Reshaping a minibinder against an ester cyclase

The target was an ester cyclase from Oxalobacteraceae, with this sequence: MRAIDNVARNKAVVRKLYEECFNQANLALLDELIAPDFVGSKGEQGPREFAATVVSVQTGFPGVQFRIEDLFGEGDRIAVRWTFTAAHGGPFAGVPPSNVQVTQQGNVIYQLRDGQIIRAWLQLDRLGVLQQIGVMPPSFAAPRPVAVAA

The starting design was a minibinder of 67 residues: MKLTKQEAQYLYFGFWVFLDQHQVPQKLADKVLDEARKALDSGDYSKLFSVVKDFLREHFGIELSEN

The predicted pose of the binder on its target:
């Protein structure tokens, strides 16, 4: 199997993860796509613990649809940039639903072996989400937080 | 140190973001965030600060000042 063929197949695995597993809430697919020895960047082990992260997002943002903005790879690594826009319709980070529309972007590098994900390195703007739902101050465009009388 | 309600909320959620961005193991983060959230919700902002301070000292070597 040439390296170029492996990248194309690995991109298809990552695309299936977003389009079929996450966007259709078909978490049973994780047993196929995530290796039993998967280790996440926060110590998540295996497909069940990988699923918990996705479930947290789906709980806070019911009906969330991830859009793949960029997808490319080299060797056994696939990089994806995704976005979603969804209403804050369930609890997230301990914040009750606000129904505010939230936009989030994420960047992830996946490492794959034999068509299964064995590692993931996720970076995303969680502060931006908390700012949009109103529990953190706005960006530098608002020089100070709004004062709240005790 | 006396924190306003808003400052305490910012401390809690800033801590939440800090743990996420530094890839703190999820089980460890969940445990300390539960303790911190209970302090926030009860209005015990001195306890909230202590929870954050102790965690940062123990796991990151960061010493927060109360001044």
């Amino acid at each position: 199997m040439r390296a170029i063929d492996n990248v194309a197949r690995n991109k298809a695995v990552v695309r299936k993860l977003y389009e079929e597993c996450f966007n259709q809430a078909n978490l049973a697919l994780l047993d196929e796509l995530i290796a039993p020895d998967f280790v996440g960047s926060k110590g998540e082990q295996g497909p069940r613990e990988f699923a918990a992260t996705v479930v947290s997002v789906q709980t806070g943002f019911p009906g969330v649809q991830f859009r793949i903005e960029d997808l490319f790879g080299e060797g056994d690594r696939i990089a994806v940039r995704w976005t979603f826009t969804a209403a804050h319709g369930g609890p997230f980070a301990g914040v009750p639903p606000s129904n505010v529309q939230v936009t989030q972007q994420g960047n992830v590098i996946y490492q794959l072996r034999d068509g299964q994900i064995i590692r993931a390195w996720l970076q995303l703007d969680r502060l931006g989400v908390l700012q949009q739902i109103g529990v953190m101050p706005p960006s530098f465009a608002a020089p100070r937080p709004v004062a709240v009388a005790a | 140190m006396k924190l306003t309600k808003q400052e305490a909320q910012y401390l809690y959620f800033g801590f939440w973001v800090f743990l996420d961005q530094h890839q703190v193991p999820q089980k460890l983060a969940d445990k300390v965030l539960d303790e911190a959230r209970k302090a926030l919700d009860s209005g015990d902002y001195s306890k909230l600060f202590s929870v954050v301070k102790d965690f940062l000292r123990e796991h990151f070597g960061i010493e927060l000042s109360e001044n």

The site on the target had a greasy side, formed by helical Leu127 and Leu130 with loop residues such as Val95, Val135 and Met136, and a more polar side around Lys42, Glu49 and Arg126. The binder's first helix laid Tyr10, Phe13, Trp16 and Val17 against the greasy side, while the end of that helix, the following loop and the start of the second helix met the polar one. Every structure and binding outcome here was a computed prediction, with no laboratory measurement behind it. Each variant was made from the best design so far, the current lead, and compared with it.

The first variant carried p.Gln23Arg, in the loop after the binder's first helix. Gln23 had made hydrogen bonds to the target's Ser41 and to the backbone of its Leu122. The mutation was expected to reduce affinity sharply. No reliable binding pose emerged, so the reason could only be inferred: arginine may have been too long for those bonds, and its positive charge unwelcome near the target's Lys42.

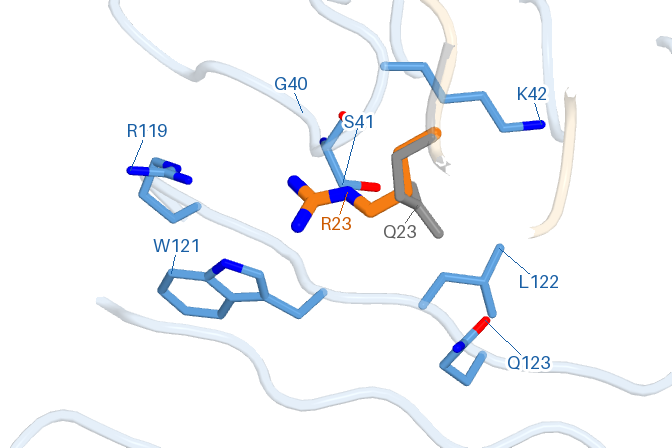
The p.Gln23Arg variant laid onto the earlier pose near target Ser41, Lys42 and Leu122, with the old side chain gray, the new one orange and target residues blue. Throughout, dashed lines are the polar contacts of just the one model drawn; some don't hold up in repeat predictions, and the text doesn't count them.

Next came p.Asp20Glu, in the first helix, where the aspartate formed a salt bridge with the target's Lys42 and rested against its Arg126. Predicted affinity hardly moved, and the starting design remained the current lead. Glutamate bridged to both of those basic residues, and the binder's Gln26 gained a hydrogen bond to Lys42. A longer acid apparently fitted, but the added contacts brought no clear advantage.

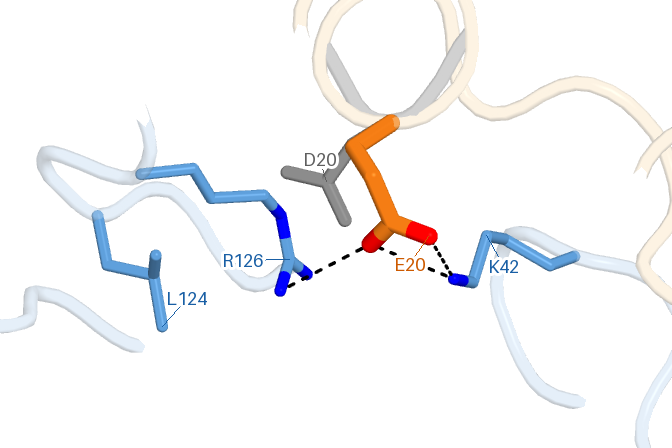
The p.Asp20Glu mutation beside target Lys42, Leu124 and Arg126.

With p.Asp20Val, that same aspartate, lying against the target's Lys42 and Arg126, gave way to a branched hydrocarbon. This was computed to be highly unfavorable, and the binder could no longer be placed with confidence. Valine offered nothing to pair with the nearby positive charges, which probably explained why it fared so differently from glutamate.

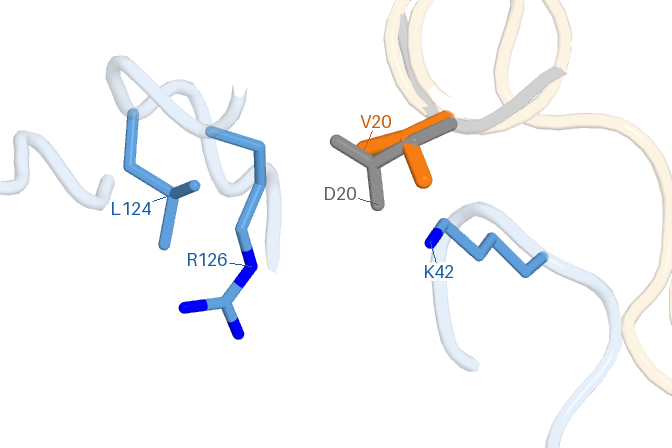
The p.Asp20Val variant overlaid on the earlier pose, with target Lys42, Leu124 and Arg126.

In the binder's second helix, p.Gln26Phe replaced a glutamine that leaned on the target's Lys42 and shared a backbone-to-backbone hydrogen bond with it. The change was expected to enhance affinity, and this variant became the current lead. Phe26 kept both interactions and also lay against the target's Gly43, Glu44 and Glu49, while the binder's Gln23 came into contact with Lys42. A flat ring can cover exposed loop backbone and the carbon stems of charged side chains, and that wider coverage was the likely benefit.

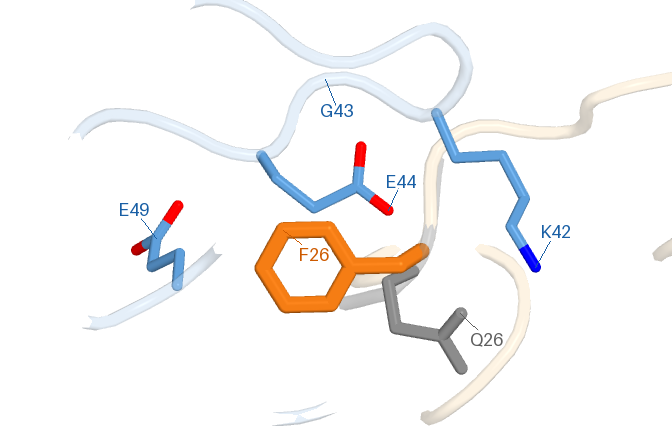
The p.Gln26Phe mutation with target Lys42, Gly43, Glu44 and Glu49.

On that background, p.Asp20Lys reversed the charge of the binder residue that paired with the target's Lys42. A large loss of affinity was predicted, and no trustworthy pose was found. The new lysine would presumably have been repelled by the target's Lys42 and Arg126, in keeping with a need for an acid here.

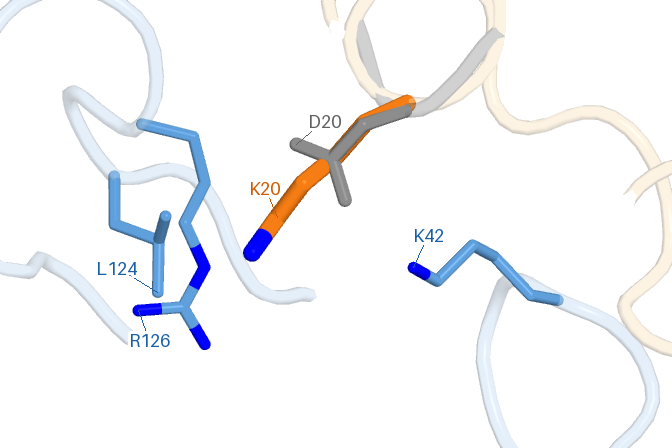
The p.Asp20Lys variant superimposed on the earlier pose beside target Lys42, Leu124 and Arg126.

The mutation p.Phe26Lys exchanged the ring that covered the target's Lys42, Gly43, Glu44 and Glu49 for a flexible, positive side chain. It was computed to be strongly unfavorable, so phenylalanine stayed. The binder's placement became uncertain. Although the nearby glutamates might have seemed natural partners for lysine, the result suggested that this patch preferred broad, uncharged contact, perhaps because the target's own Lys42 sat so close.

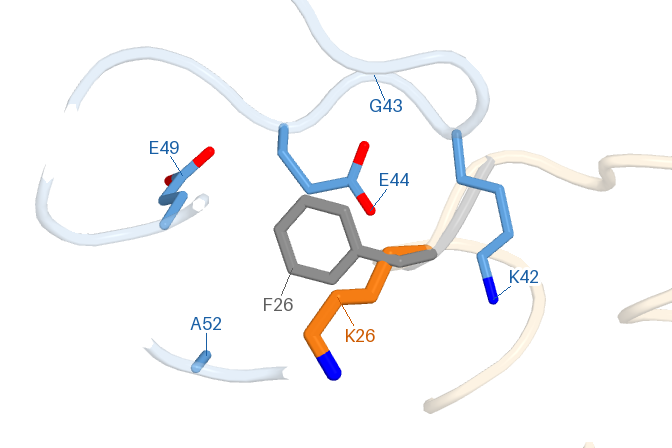
The p.Phe26Lys variant laid onto the earlier pose, with target Lys42, Gly43, Glu44 and Glu49.

Back in the first helix, p.Phe13Val shortened a side chain nestled among the target's Val95, Leu130, Val135 and Met136. This was expected to reduce affinity greatly, and the complex had no dependable arrangement. Valine was still hydrophobic, but it was probably too short to span that cluster, and its branching is also less comfortable in a helix.

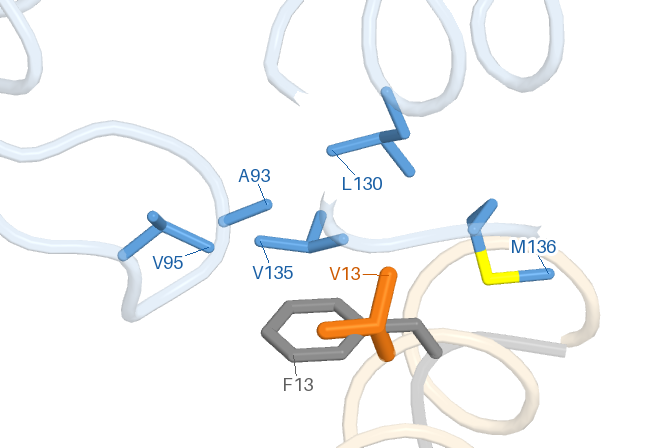
The p.Phe13Val mutation among target Val95, Leu130, Val135 and Met136.

Then p.Lys27Gly removed a side chain from the second helix that, in the current lead, only grazed the target's Glu49. The computed effect was neutral, and the mutation was not kept. Glycine made no lasting contact with the target. The binder's Phe26 lost touch with target Gly43 and Glu49, while its Val17 and Asp20 settled against target Leu130 and Arg126, respectively. Those shifts may have offset each other, and the lysine itself seemed dispensable.

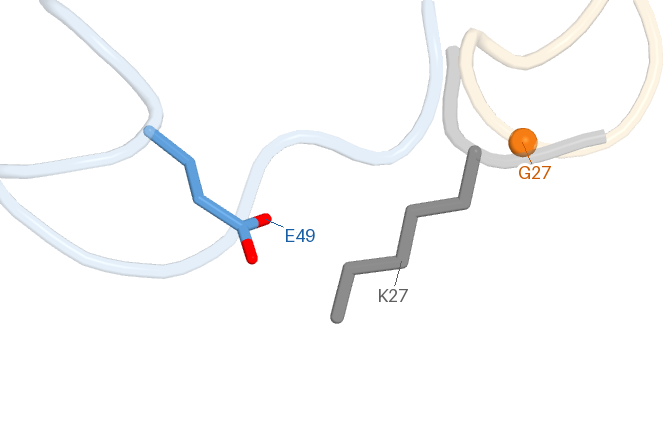
The p.Lys27Gly mutation opposite target Glu49.

The next variant, p.Trp16Met, altered a large residue in the first helix that touched the target's Phe92, Ala93, Arg126 and Leu130. It was computed to be favorable, and Met16 joined Phe26 in the current lead. Methionine retained only the contact with Ala93, but the binder's Asp20 now formed a salt bridge with the target's Arg126. One plausible reading was that the slimmer side chain left the arginine room to reach the aspartate, and that this was worth more than the tryptophan's broader footprint.

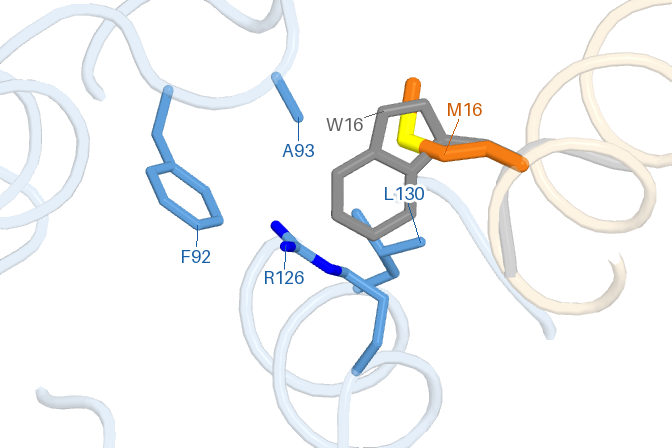
The p.Trp16Met mutation with target Phe92, Ala93, Arg126 and Leu130.

At the binder's C terminus, p.Asn67Gln lengthened a residue that had no stable contact with the target. Affinity was expected to stay much the same, and asparagine was retained. Glutamine did not engage the target either, as seemed reasonable for a conservative swap in the tail.

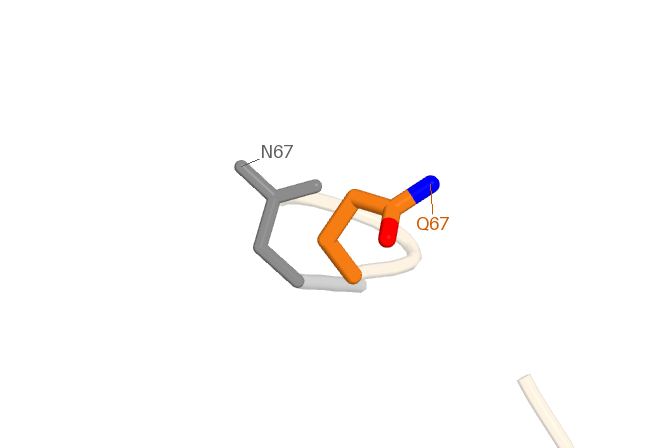
The p.Asn67Gln mutation, with no target residue close enough to draw.

In the third helix, p.Ser46Ala took the hydroxyl from a serine lying outside the interface. The computation showed neither benefit nor harm, leaving the current lead in place. Alanine also stayed clear of the target, and its general liking for helices made no evident difference.

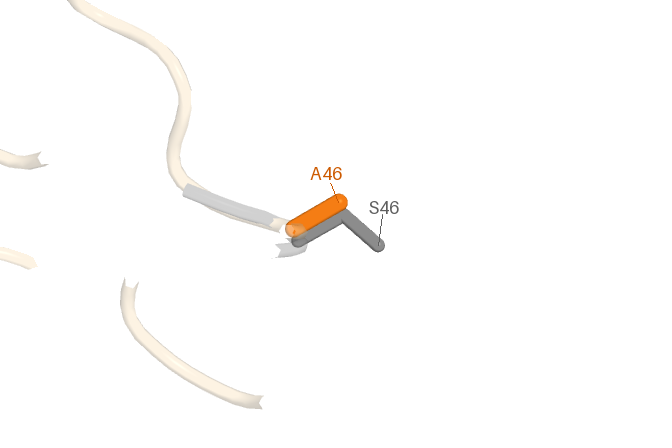
The p.Ser46Ala mutation, with no target residue within drawing range.

With p.Gln21Trp, a large aromatic group went in near the end of the first helix, where glutamine had just brushed the target's Gln123 and Leu124. This mutation was expected to enhance affinity and was carried forward alongside Met16 and Phe26. Trp21 rested against Gln123, on a strand of the target. Its broad, rigid ring probably turned a glancing encounter into useful packing.

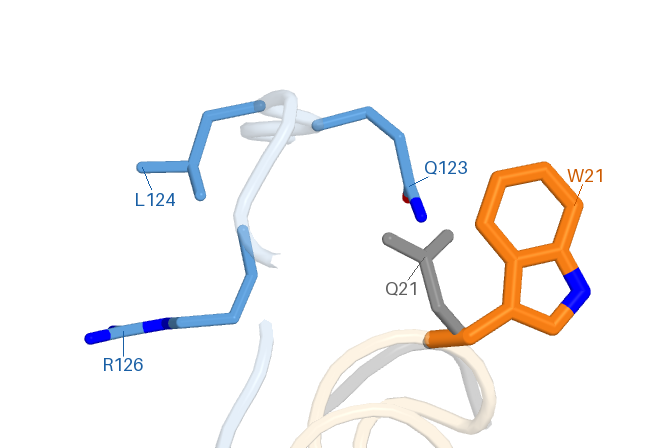
The p.Gln21Trp mutation beside target Gln123, Leu124 and Arg126.

The mutation p.Asn67Gln then came up on this new background, where the binder's terminal asparagine still had no settled partner on the target. Once more it was computed to be neutral and was left behind. As before, the glutamine formed no persistent contact.

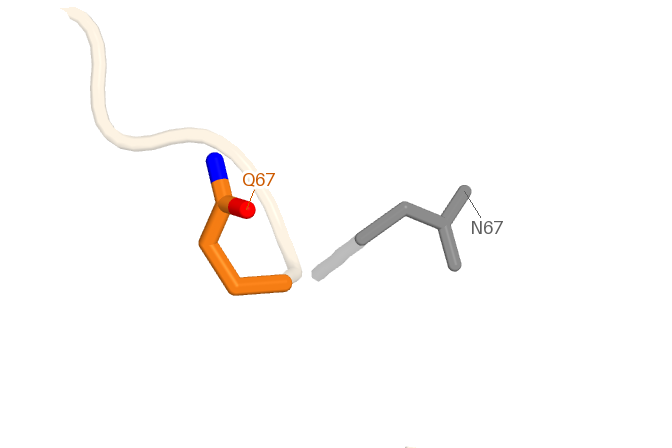
The p.Asn67Gln mutation in this variant, with no target residue near enough to show.

Another mutation in the third helix, p.Ser50Lys, put a positive charge where serine had made no regular contact with the target. Expected affinity was essentially unchanged, so serine stayed. Even the long lysine found no partner, suggesting that this part of the binder had little to do with recognition.

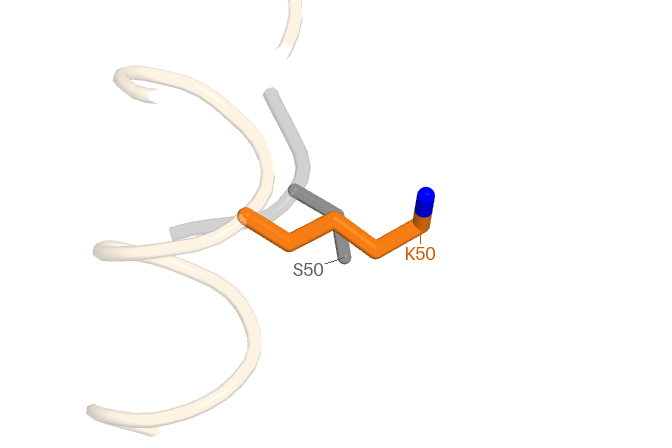
The p.Ser50Lys mutation, with no target residue close enough to appear.

The variant p.Phe13Tyr added a hydroxyl to the binder's ring that sat among target Val95, Leu130, Val135 and Met136. It was computed to be about level with the current lead and was not adopted. Tyrosine preserved all that packing and added a hydrogen bond to the backbone of the target's Ala93. Set beside the valine result, this pointed to the large ring as the important feature. The new bond may merely have repaid the cost of taking the hydroxyl out of water.

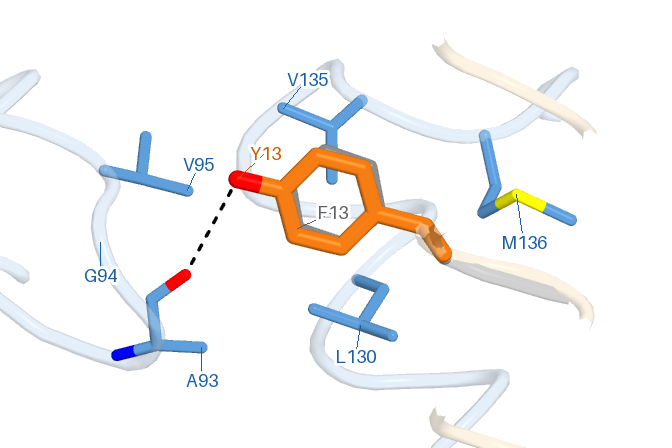
The p.Phe13Tyr mutation with target Ala93, Val95, Leu130, Val135 and Met136.

At the end of the first helix, p.His22Arg replaced a histidine that had no firm hold on the target. No real change in affinity was predicted, and histidine remained. Arginine found no steady partner either. Elsewhere, the binder's Gln9 gained a hydrogen bond to the backbone of target Val135, while its Trp21 slipped off target Gln123, changes that may have balanced out.

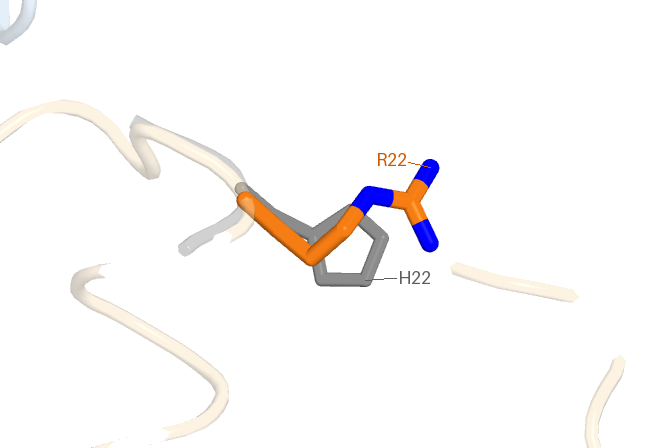
The p.His22Arg mutation, with no target residue near enough to be drawn.

Next, p.Asp20Pro changed the binder's aspartate, which by now formed salt bridges with both Lys42 and Arg126 of the target. The substitution was computed to be severely unfavorable and yielded no convincing pose. Proline removed the negative charge and, lacking a backbone amide hydrogen, may also have distorted the first helix. This variant could not separate those effects, though valine and lysine had already suggested that the acid mattered.

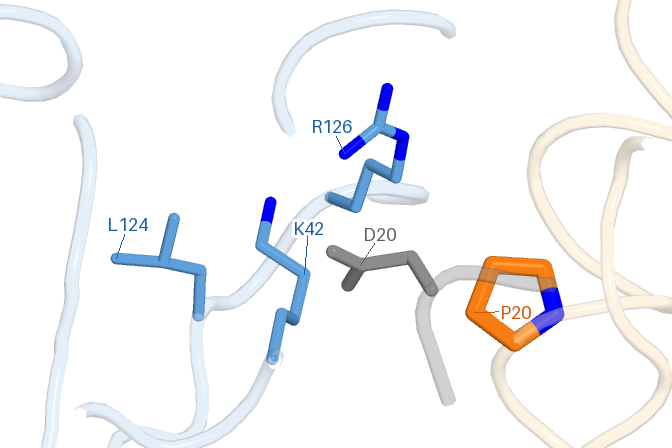
The p.Asp20Pro variant overlaid on the earlier pose near target Lys42, Leu124 and Arg126.

In the second helix, p.Lys27Arg swapped one basic residue for another, at a position where the current lead showed a salt bridge to the target's Glu49. Predicted affinity held steady, and lysine was kept. Arginine made the same bridge. Since glycine had also been tolerated here, this ion pair probably contributed little.

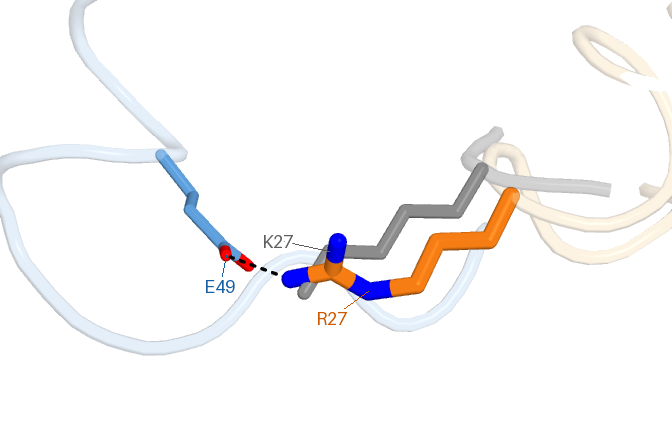
The p.Lys27Arg mutation facing target Glu49.

The mutation p.Val24Leu enlarged a residue in the binder's loop that made only fleeting contact with the target's Lys42. Its computed effect was negligible, and the current lead stood. Leucine likewise just skimmed Lys42, so the extra carbon apparently found nothing useful to fill.

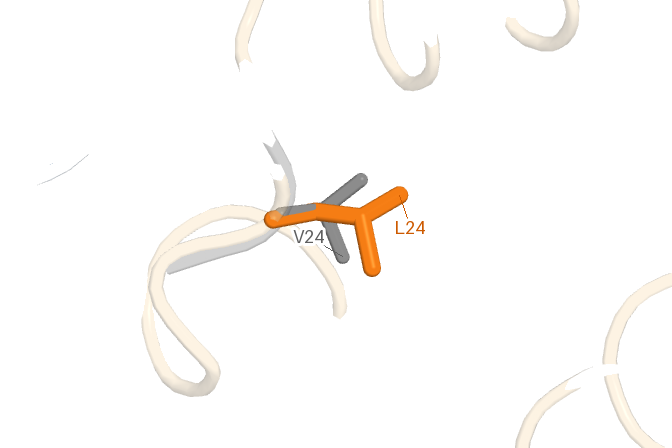
The p.Val24Leu mutation, with no target residue close enough for inclusion.

The best design overall combined p.Trp16Met, p.Gln21Trp and p.Gln26Phe. It had a confidently modelled interface and was computed to be far more favorable than the starting design.

Its sequence was: MKLTKQEAQYLYFGFMVFLDWHQVPFKLADKVLDEARKALDSGDYSKLFSVVKDFLREHFGIELSEN

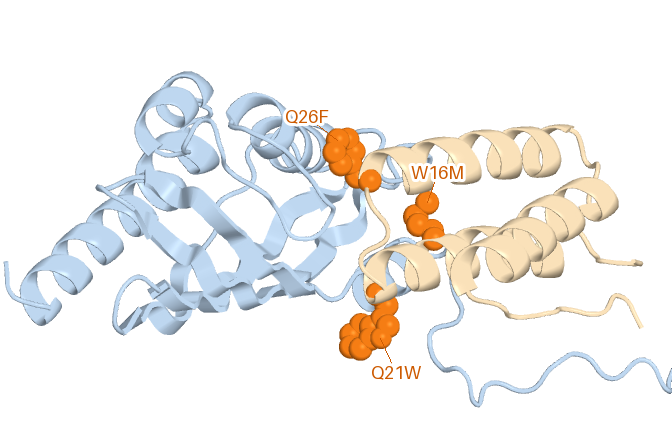
The whole final complex, with the target pale blue, the binder pale orange and the side chains that differ from the start shown as orange spheres.

So what did this target want from a binder? The predictions favored an acid at binder position 20, facing the target's Lys42 and Arg126, and either aspartate or glutamate served. They favored an aromatic ring at position 13, phenylalanine or tyrosine, in the hydrophobic cluster around target Val95, Leu130, Val135 and Met136. They also preferred rings to glutamine at positions 26 and 21, with phenylalanine over the target's Lys42 loop and tryptophan against its Gln123. Yet bulk was not rewarded everywhere: at position 16 methionine was preferred to tryptophan, possibly because it let the target's Arg126 pair with the binder's acid.

Glutamine at binder position 23, hydrogen bonded in the final model to the target's Gln123 and the backbone of its Leu122, looked worth preserving, although arginine was the only alternative tried. The binder's Tyr10 and Val17 supplied further packing, its Glu7 paired with target Arg144, and its Arg37 bonded to the backbone of target Gly94, but none of these was mutated, so their importance remained open. The substitutions tried at binder positions 22, 24, 27, 46, 50 and 67 made little difference, and an extra hydrogen bond or salt bridge did not by itself guarantee a gain. What the predictions argued against was losing the acid at position 20, shrinking the ring at 13 to a small side chain, and bringing a positive charge to 23 or 26, beside the target's Lys42.